# Nanobody variants against a FeoC-like regulator from Kushneria

The starting design is a 121-residue nanobody (VHH) that sits against a mostly helical surface of its target, a FeoC-like transcriptional regulator from Kushneria. The structures are predictions, and the rankings are computed from them rather than measured.

Target sequence: MQSLDSLELAILTRLLNTGRHQRVYVKAIEFGVPDVEFTRAIRYLYKRGLIDAIWQEKATCRPLCRLFRRPCFDCCCGRITEHGLNVVMAG

Starting design: QWQLVESGGGLVQAGGSLRLSCTASGFTFSDYFMGWYRQTAGNEREWVAFITSSDNTYYADSVEGRFTISRDNAKNTVYLQMNSLKPEDTAVYYCAAMYIDLGSGETKRYWGQGTPVTVSS

The predicted pose of the binder on its target:
């Protein structure tokens, strides 16, 4: 199991602090990170099954017109899964 | 300088109850997630219960319905009420405090020294 970086842990903890029963809106600005960093972290957590999340991708991120071609997002609606809870608590 | 001091452990018969306490000092208690872990000989420490800074509670499957975590921020104390104890609950129980800086994601985790609990048949 790969360890989580500090942004990934911060996101999980934010979702933990609001409970498991409902998805919570979280925004990149809450973590003081660019949209590309937020997007990477949310996708990673989702891919690993640690969160259950919905987001709407933008066509580009700033400054993606020149440097980045991957879609990104600045917010999502998510909640921690039981697997995510176990990973944070094992930690 | 921070400190976590557990108390309330001991020997109890199966079906009995114990209440563990953990008193904290040296940090802003209300900002921390507080929890209990346990460890048996030769095994990794496992989480048991935790309570967030917003009073949301979480329990491991093996203890849900039997254990209750609570906190008293005025006394800087977290409690674990353990009911319907089973021999498999025998372990050293550790209090833990966890803080994650939401801006940076930096984490801090502090441990107590542990309080032994033995549940006899």
């Amino acid at each position: 199991m790969q360890s989580l970086d500090s942004l990934e842990l911060a996101i999980l903890t934010r979702l933990l602090n609001t409970g498991r029963h409902q998805r919570v809106y979280v925004k990149a600005i809450e973590f003081g990170v660019p949209d590309v960093e937020f997007t990477r972290a949310i996708r990673y957590l989702y891919k690993r099954g640690l969160i259950d999340a919905i987001w709407q991708e933008k066509a580009t991120c700033r400054p993606l017109c020149r440097l980045f071609r991957r879609p990104c997002f600045d917010c999502c609606c998510g909640r921690i899964t039981e697997h995510g809870l176990n990973v944070v608590m094992a930690g | 300088q921070w400190q976590l001091v557990e108390s309330g452990g001991g020997l109890v018969q199966a079906g009995g109850s114990l209440r563990l306490s953990c008193t904290a000092s040296g940090f802003t208690f209300s900002d921390y997630f507080m929890g209990w872990y346990r460890q048996t000989a030769g095994n990794e420490r496992e989480w048991v219960a935790f309570i967030t800074s917003s009073d949301n509670t979480y329990y491991a499957d093996s203890v849900e319905g039997r254990f209750t975590i609570s906190r008293d921020n005025a006394k800087n104390t977290v409690y674990l009420q353990m009911n319907s104890l089973k021999p498999e609950d025998t372990a050293v129980y550790y209090c833990a405090a966890m803080y994650i800086d939401l801006g940076s994601g930096e984490t801090k985790r502090y441990w107590g020294q542990g309080t032994p609990v033995t549940v006899s048949s």

Numbering is sequential along each chain and follows no antibody scheme. The binder's F33, in CDR1, lies against target T13, L16 and N17. In CDR2, T52, S53, S54 and N56 hydrogen bond to target N17, while Y58 spans target L16, G19, R20 and L85. Binder Y37, W47 and F50 gather around target M89. From CDR3, I100, L102 and T107 cover target L9, T13 and R14, and R109 bonds to the backbone of target V88.

Each step is made from, and compared with, the best design so far, called the working design.

1. L to V at position 102 and G to E at position 105, both in CDR3, leave the ranking about the same. V102 meets target S6 and A10, where leucine lay against R14. G105 only grazed target S6, whereas E105 rests on D5 and S6 and hydrogen bonds to the S6 backbone. The added contacts bring no clear advantage, and neither replacement is kept.

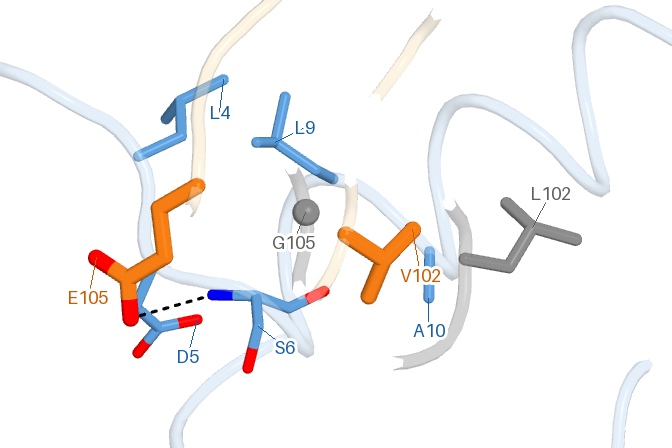
L to V at 102 and G to E at 105 near target D5, S6 and A10, with the old binder laid onto the new pose, old side chains gray, new ones orange and target residues blue. In every panel, a dashed line is a polar contact in that particular model; the text counts only contacts that most of the models share.

2. With S to N at position 54 in CDR2 and I to L at position 100 in CDR3, the design ranks about level. N54 hydrogen bonds to target N17, as serine did, so one small polar residue seems able to stand in for another. L100 holds target T13 but lets go of L9. The working design is unchanged.

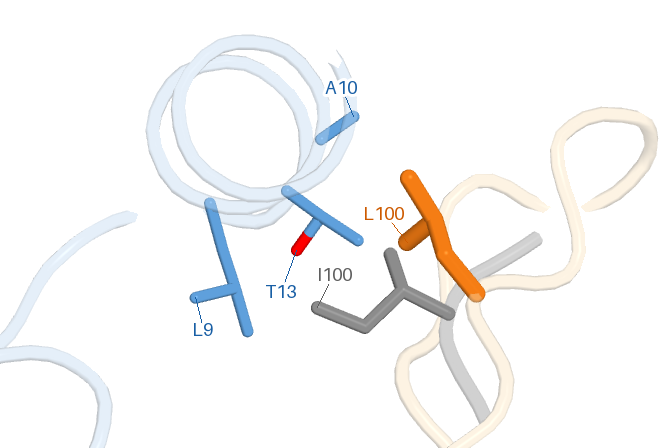
I to L at 100, with target L9, A10 and T13.

3. L to I at position 102 makes no real difference to the ranking. The side chain moves from target R14 to T13, and binder F33 loses its own contact with T13. This looks like an even trade between hydrophobic contacts, and leucine stays.

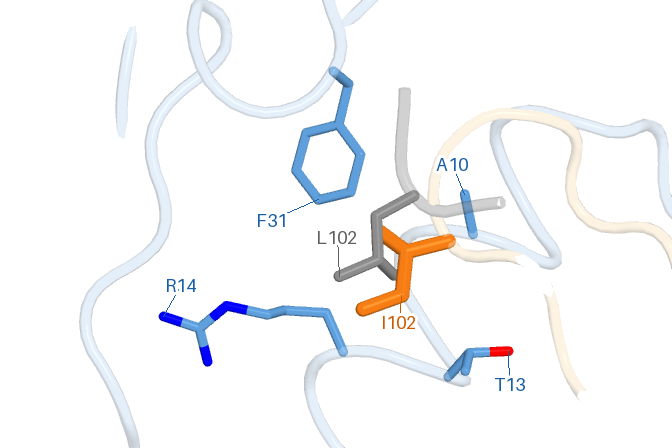
L to I at 102, beside target T13, R14 and F31.

4. M to L at position 98 and I to V at position 100, both in CDR3, rank far higher. Position 98 only skims the target with either side chain. The smaller V100 keeps target L9 and T13 and adds A10, while binder L102 now reaches target F31. CDR3 may be settling more closely against the helices, though the effects of the two replacements cannot be separated. Both enter the working design.

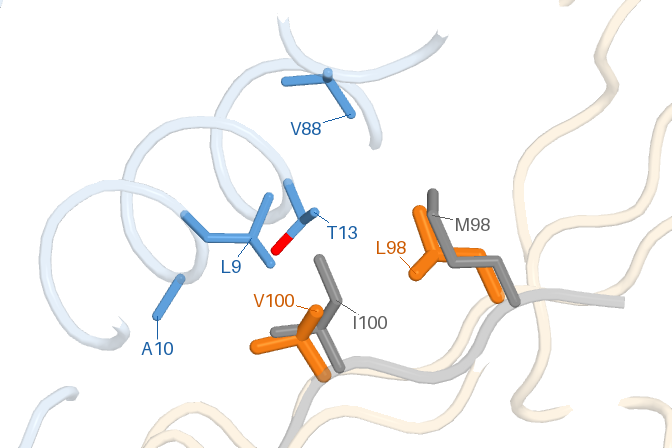
I to V at 100 and M to L at 98, with target L9, A10, T13 and V88.

5. Y to N at position 58 in CDR2, with T to N at position 107 in CDR3, ranks about the same. Tyrosine lay across target L16, R20 and L85 and bonded to the L16 backbone. N58 instead touches target G19 and bonds to the R20 backbone, while N107 keeps threonine's contact with target L9. Hydrogen bonds from binder Y37 and W47 rearrange, and binder S53 loses its bond to target N17. The new contacts may offset the lost ones. Neither replacement is kept.

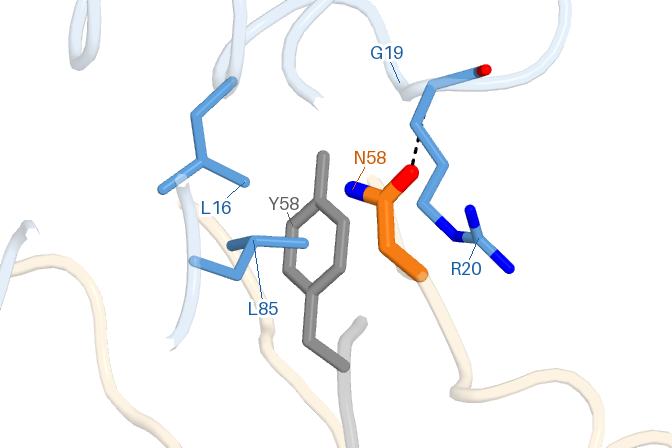
Y to N at 58, among target L16, G19, R20 and L85.

6. N to Y at position 56 in CDR2 ranks higher. Asparagine bonded to the backbone of target N17 and touched G19. Tyrosine gives up that bond and lies along target N17, T18 and G19, where the helix runs into a loop. Glycine leaves the backbone exposed, and a broad ring plausibly covers such a surface well. Y56 is carried forward.

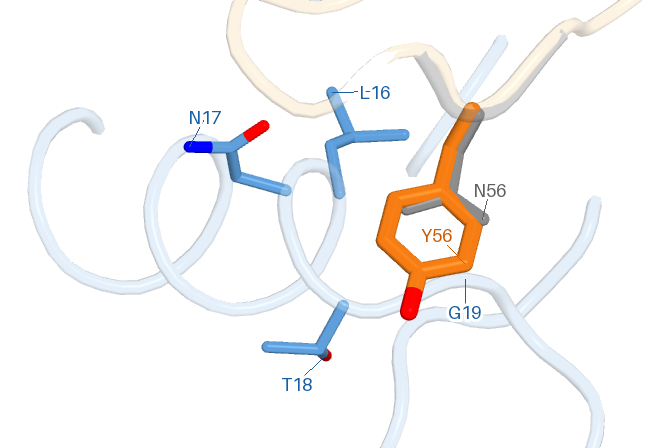
N to Y at 56, with target N17, T18 and G19.

7. Y to Q at position 56 and L to F at position 102 put the design far lower. Q56 keeps target T18 and G19 but loses N17. F102 touches target T13 and R14, where leucine spanned A10, R14 and F31, and binder V100 comes off target L9. Thinner coverage at 56, crowding at 102 or both could be responsible. Both replacements are dropped.

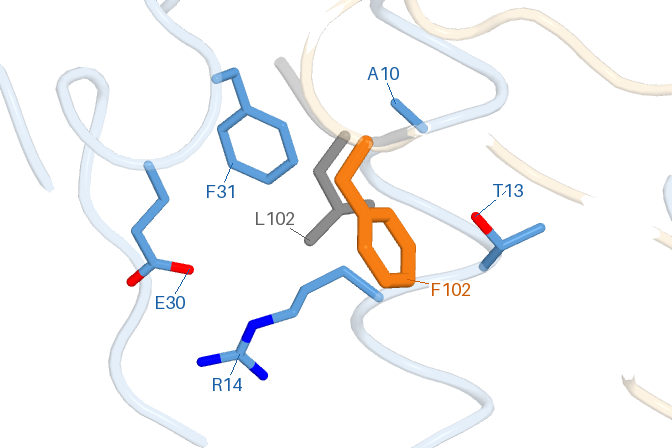
L to F at 102, near target A10, T13, R14 and F31.

8. The pairing of L to Y at position 102 with T to V at position 107 ranks far lower. Y102 keeps target F31 but loses A10 and R14, and V107 leaves target L9 and merely brushes T13. Binder V100 also loses target L9, and binder Y37 no longer rests against target M89. CDR3 appears to fit the helix less well, although neither replacement can be blamed alone. The working design stands.

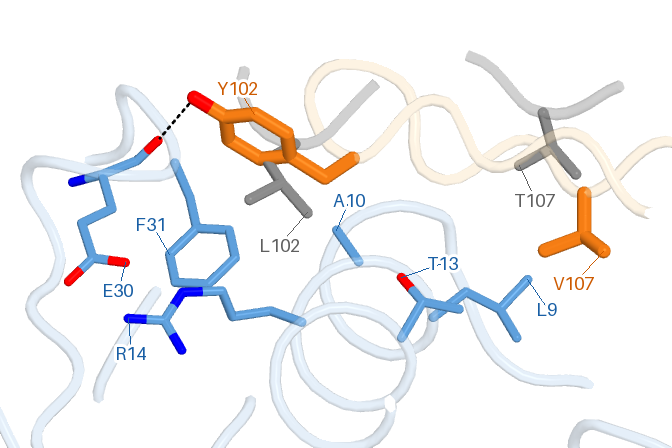
L to Y at 102 and T to V at 107, with target L9, T13, R14 and F31.

9. After Y to T at position 56 and Y to L at position 58, the design ranks far lower. The two tyrosines covered target L16 through R20, along with L85. The variant cannot be placed reliably on the target, so its contacts are unknown. Removing both rings may leave CDR2 too little surface against this loop, even though step 5 tolerates the loss of Y58. Both tyrosines stay.

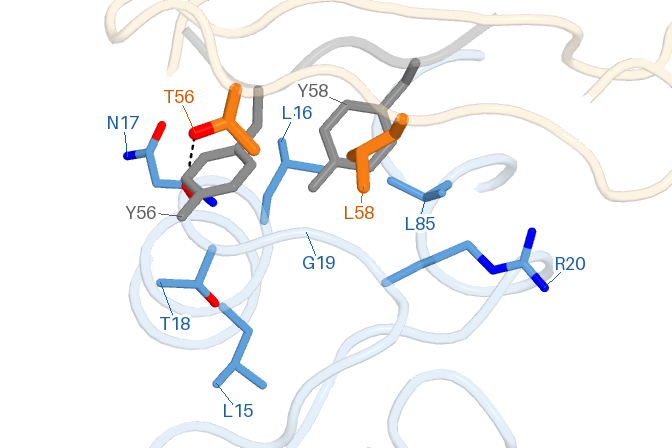
Y to L at 58 and Y to T at 56, with target L16 through R20 and L85.

10. F to Y at position 33 in CDR1 ranks far lower. The ring still meets target T13, L16 and N17, and the added hydroxyl bonds to the T13 backbone. Other contacts appear too, though binder V100 loses target L9. The contacts do not readily explain so large a fall, but burying a hydroxyl in a snug site may cost more than its bond returns. F33 is retained.

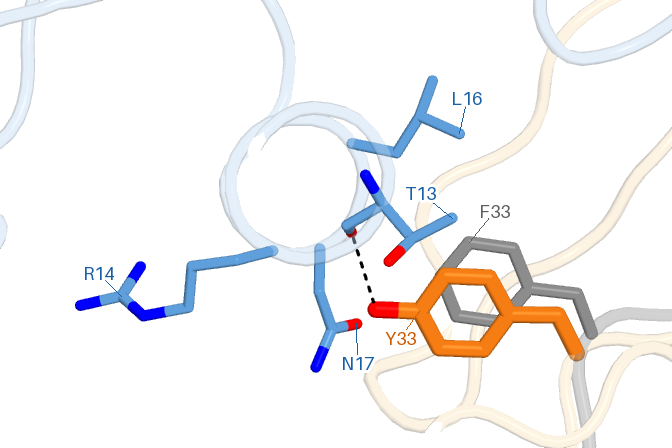
F to Y at 33, beside target T13, L16 and N17.

11. F to L at position 50 in CDR2 and G to R at position 103 in CDR3 move the design higher. L50 keeps target M89 and adds L16, which binder T52 now touches as well. G103 scarcely reached target E30 and F31, whereas R103 hydrogen bonds to the backbone of target I29. Leucine may fit the hydrophobic patch better, and arginine's length may extend the interface, but their shares are unknown. Both join the working design.

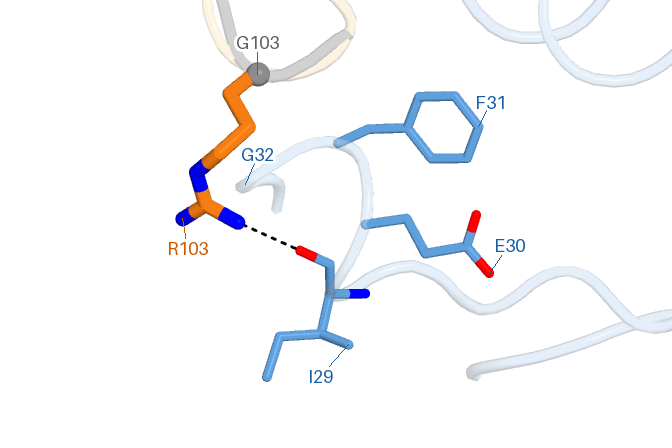
G to R at 103, with target I29, E30, F31 and G32.

12. With F to R at position 33, the design ranks far lower. Phenylalanine sat on target T13, L16 and N17, and the arginine variant has no dependable predicted placement. A flexible, charged side chain is probably a poor substitute for a nonpolar ring in the middle of the interface. It is not kept.

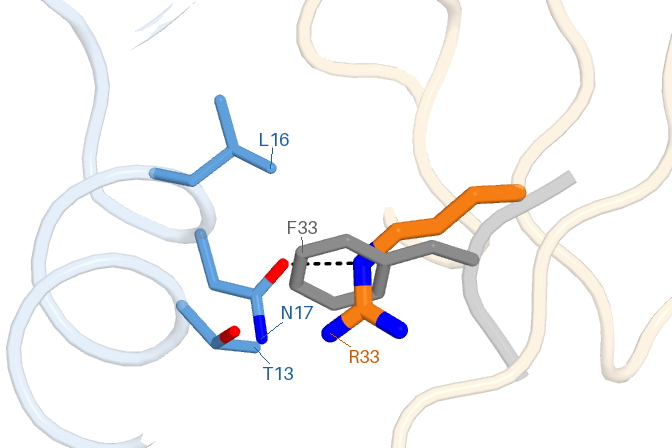
F to R at 33, with target T13, L16 and N17.

13. F to N at position 33, together with L to F at position 50, ranks far lower. The short N33 loses target L16 and hardly reaches T13 and N17. F50 touches target L16 and M89, just as leucine did. Since earlier working designs carry F50, the missing ring at 33 is the likelier main cause, though this step does not isolate it. Both replacements are set aside.

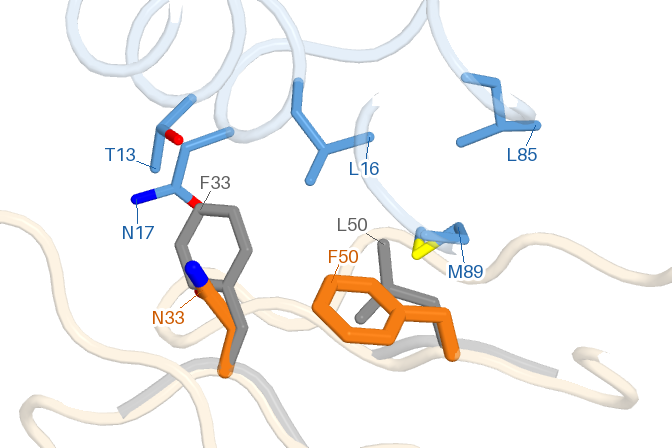
L to F at 50 and F to N at 33, near target T13, L16, N17 and M89.

14. Y to Q at position 58 and R to H at position 103 give a design that ranks far lower. Q58 keeps only target L85, losing tyrosine's hold on L16, G19 and R20, backbone bonds included. H103 rests on target F31 and lacks the bond to I29. Binder W47 also loses its bond to target N86, and binder R109 leaves target G91. Given step 5, the absence of tyrosine alone may not account for the fall. Neither replacement is kept.

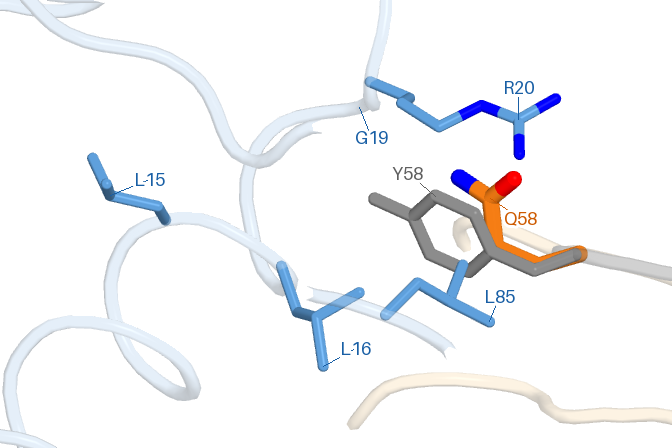
Y to Q at 58, with target L16, G19, R20 and L85.

15. Combining Y to L at position 56 with L to E at position 102 ranks far lower. L56 touches target N17 and T18 but misses G19. E102 abandons target A10, R14 and F31 for a hydrogen bond to N17, forming no salt bridge with R14. Binder F33, T52 and V100 lose target T13, L16 and L9 respectively, which suggests a disturbance beyond the replaced positions. The working design stays as it is.

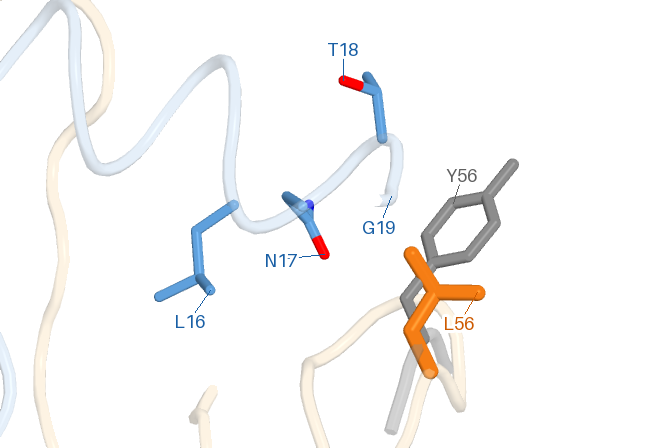
Y to L at 56, beside target N17, T18 and G19.

16. T to K at position 52 in CDR2 and R to Y at position 109 in CDR3 rank far lower. T52 sat against target L16 and N17 and bonded to N17, while R109 bonded to the backbone of target V88 and touched G91. The variant's position is too uncertain to assign contacts. Lysine may be too long for its site, and tyrosine may be unable to reproduce arginine's bond. Neither is carried forward.

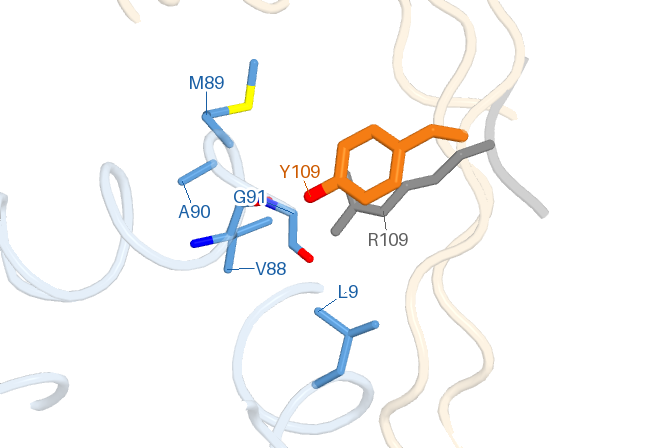
R to Y at 109 near target V88, M89 and G91, with the variant laid onto the earlier design's pose.

The best design overall is the one from step 11, which ranks far higher than the start and has a confidently predicted interface. It carries F to L at position 50, N to Y at 56, M to L at 98, I to V at 100 and G to R at 103.

Final design: QWQLVESGGGLVQAGGSLRLSCTASGFTFSDYFMGWYRQTAGNEREWVALITSSDYTYYADSVEGRFTISRDNAKNTVYLQMNSLKPEDTAVYYCAALYVDLRSGETKRYWGQGTPVTVSS

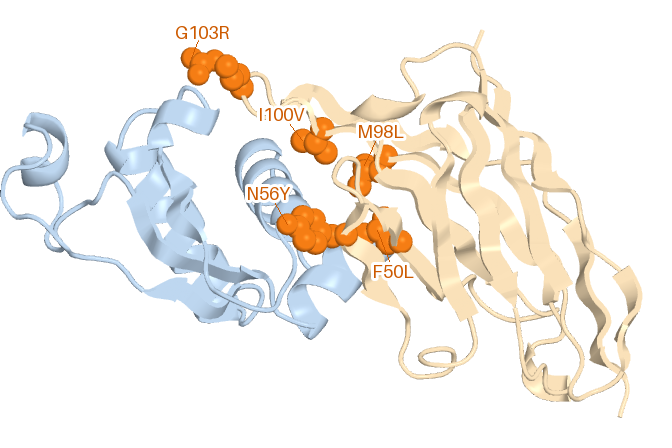
The whole final complex, with the target pale blue, the binder pale orange and the side chains that differ from the start as orange spheres.

Against this target, the predictions favor a nonpolar ring at binder position 33, over target T13, L16 and N17. Even tyrosine ranks far below phenylalanine there. Beside it, they favor small polar residues at 52 to 54 that bond to target N17, and tyrosine at 56 across the end of the helix. Binder Y58 covers the adjoining loop, although asparagine is tolerated in one pairing. Binder Y37, W47 and L50 enclose target M89, but the two framework residues are never varied.

In CDR3, the favored arrangement has compact aliphatic side chains along the target helix from L9 to R14: V100, which arrives together with L98, and L102. Binder T107 rests on target L9, and arginines at 103 and 109 reach the target backbone at I29 and V88. The predictions disfavor polar or charged replacements at 33, removing both tyrosines at 56 and 58, and lysine at 52 combined with tyrosine at 109. Aromatic or acidic residues at 102 also appear only in much lower-ranked designs, though always alongside another replacement. An extra hydrogen bond is not enough by itself to improve predicted binding.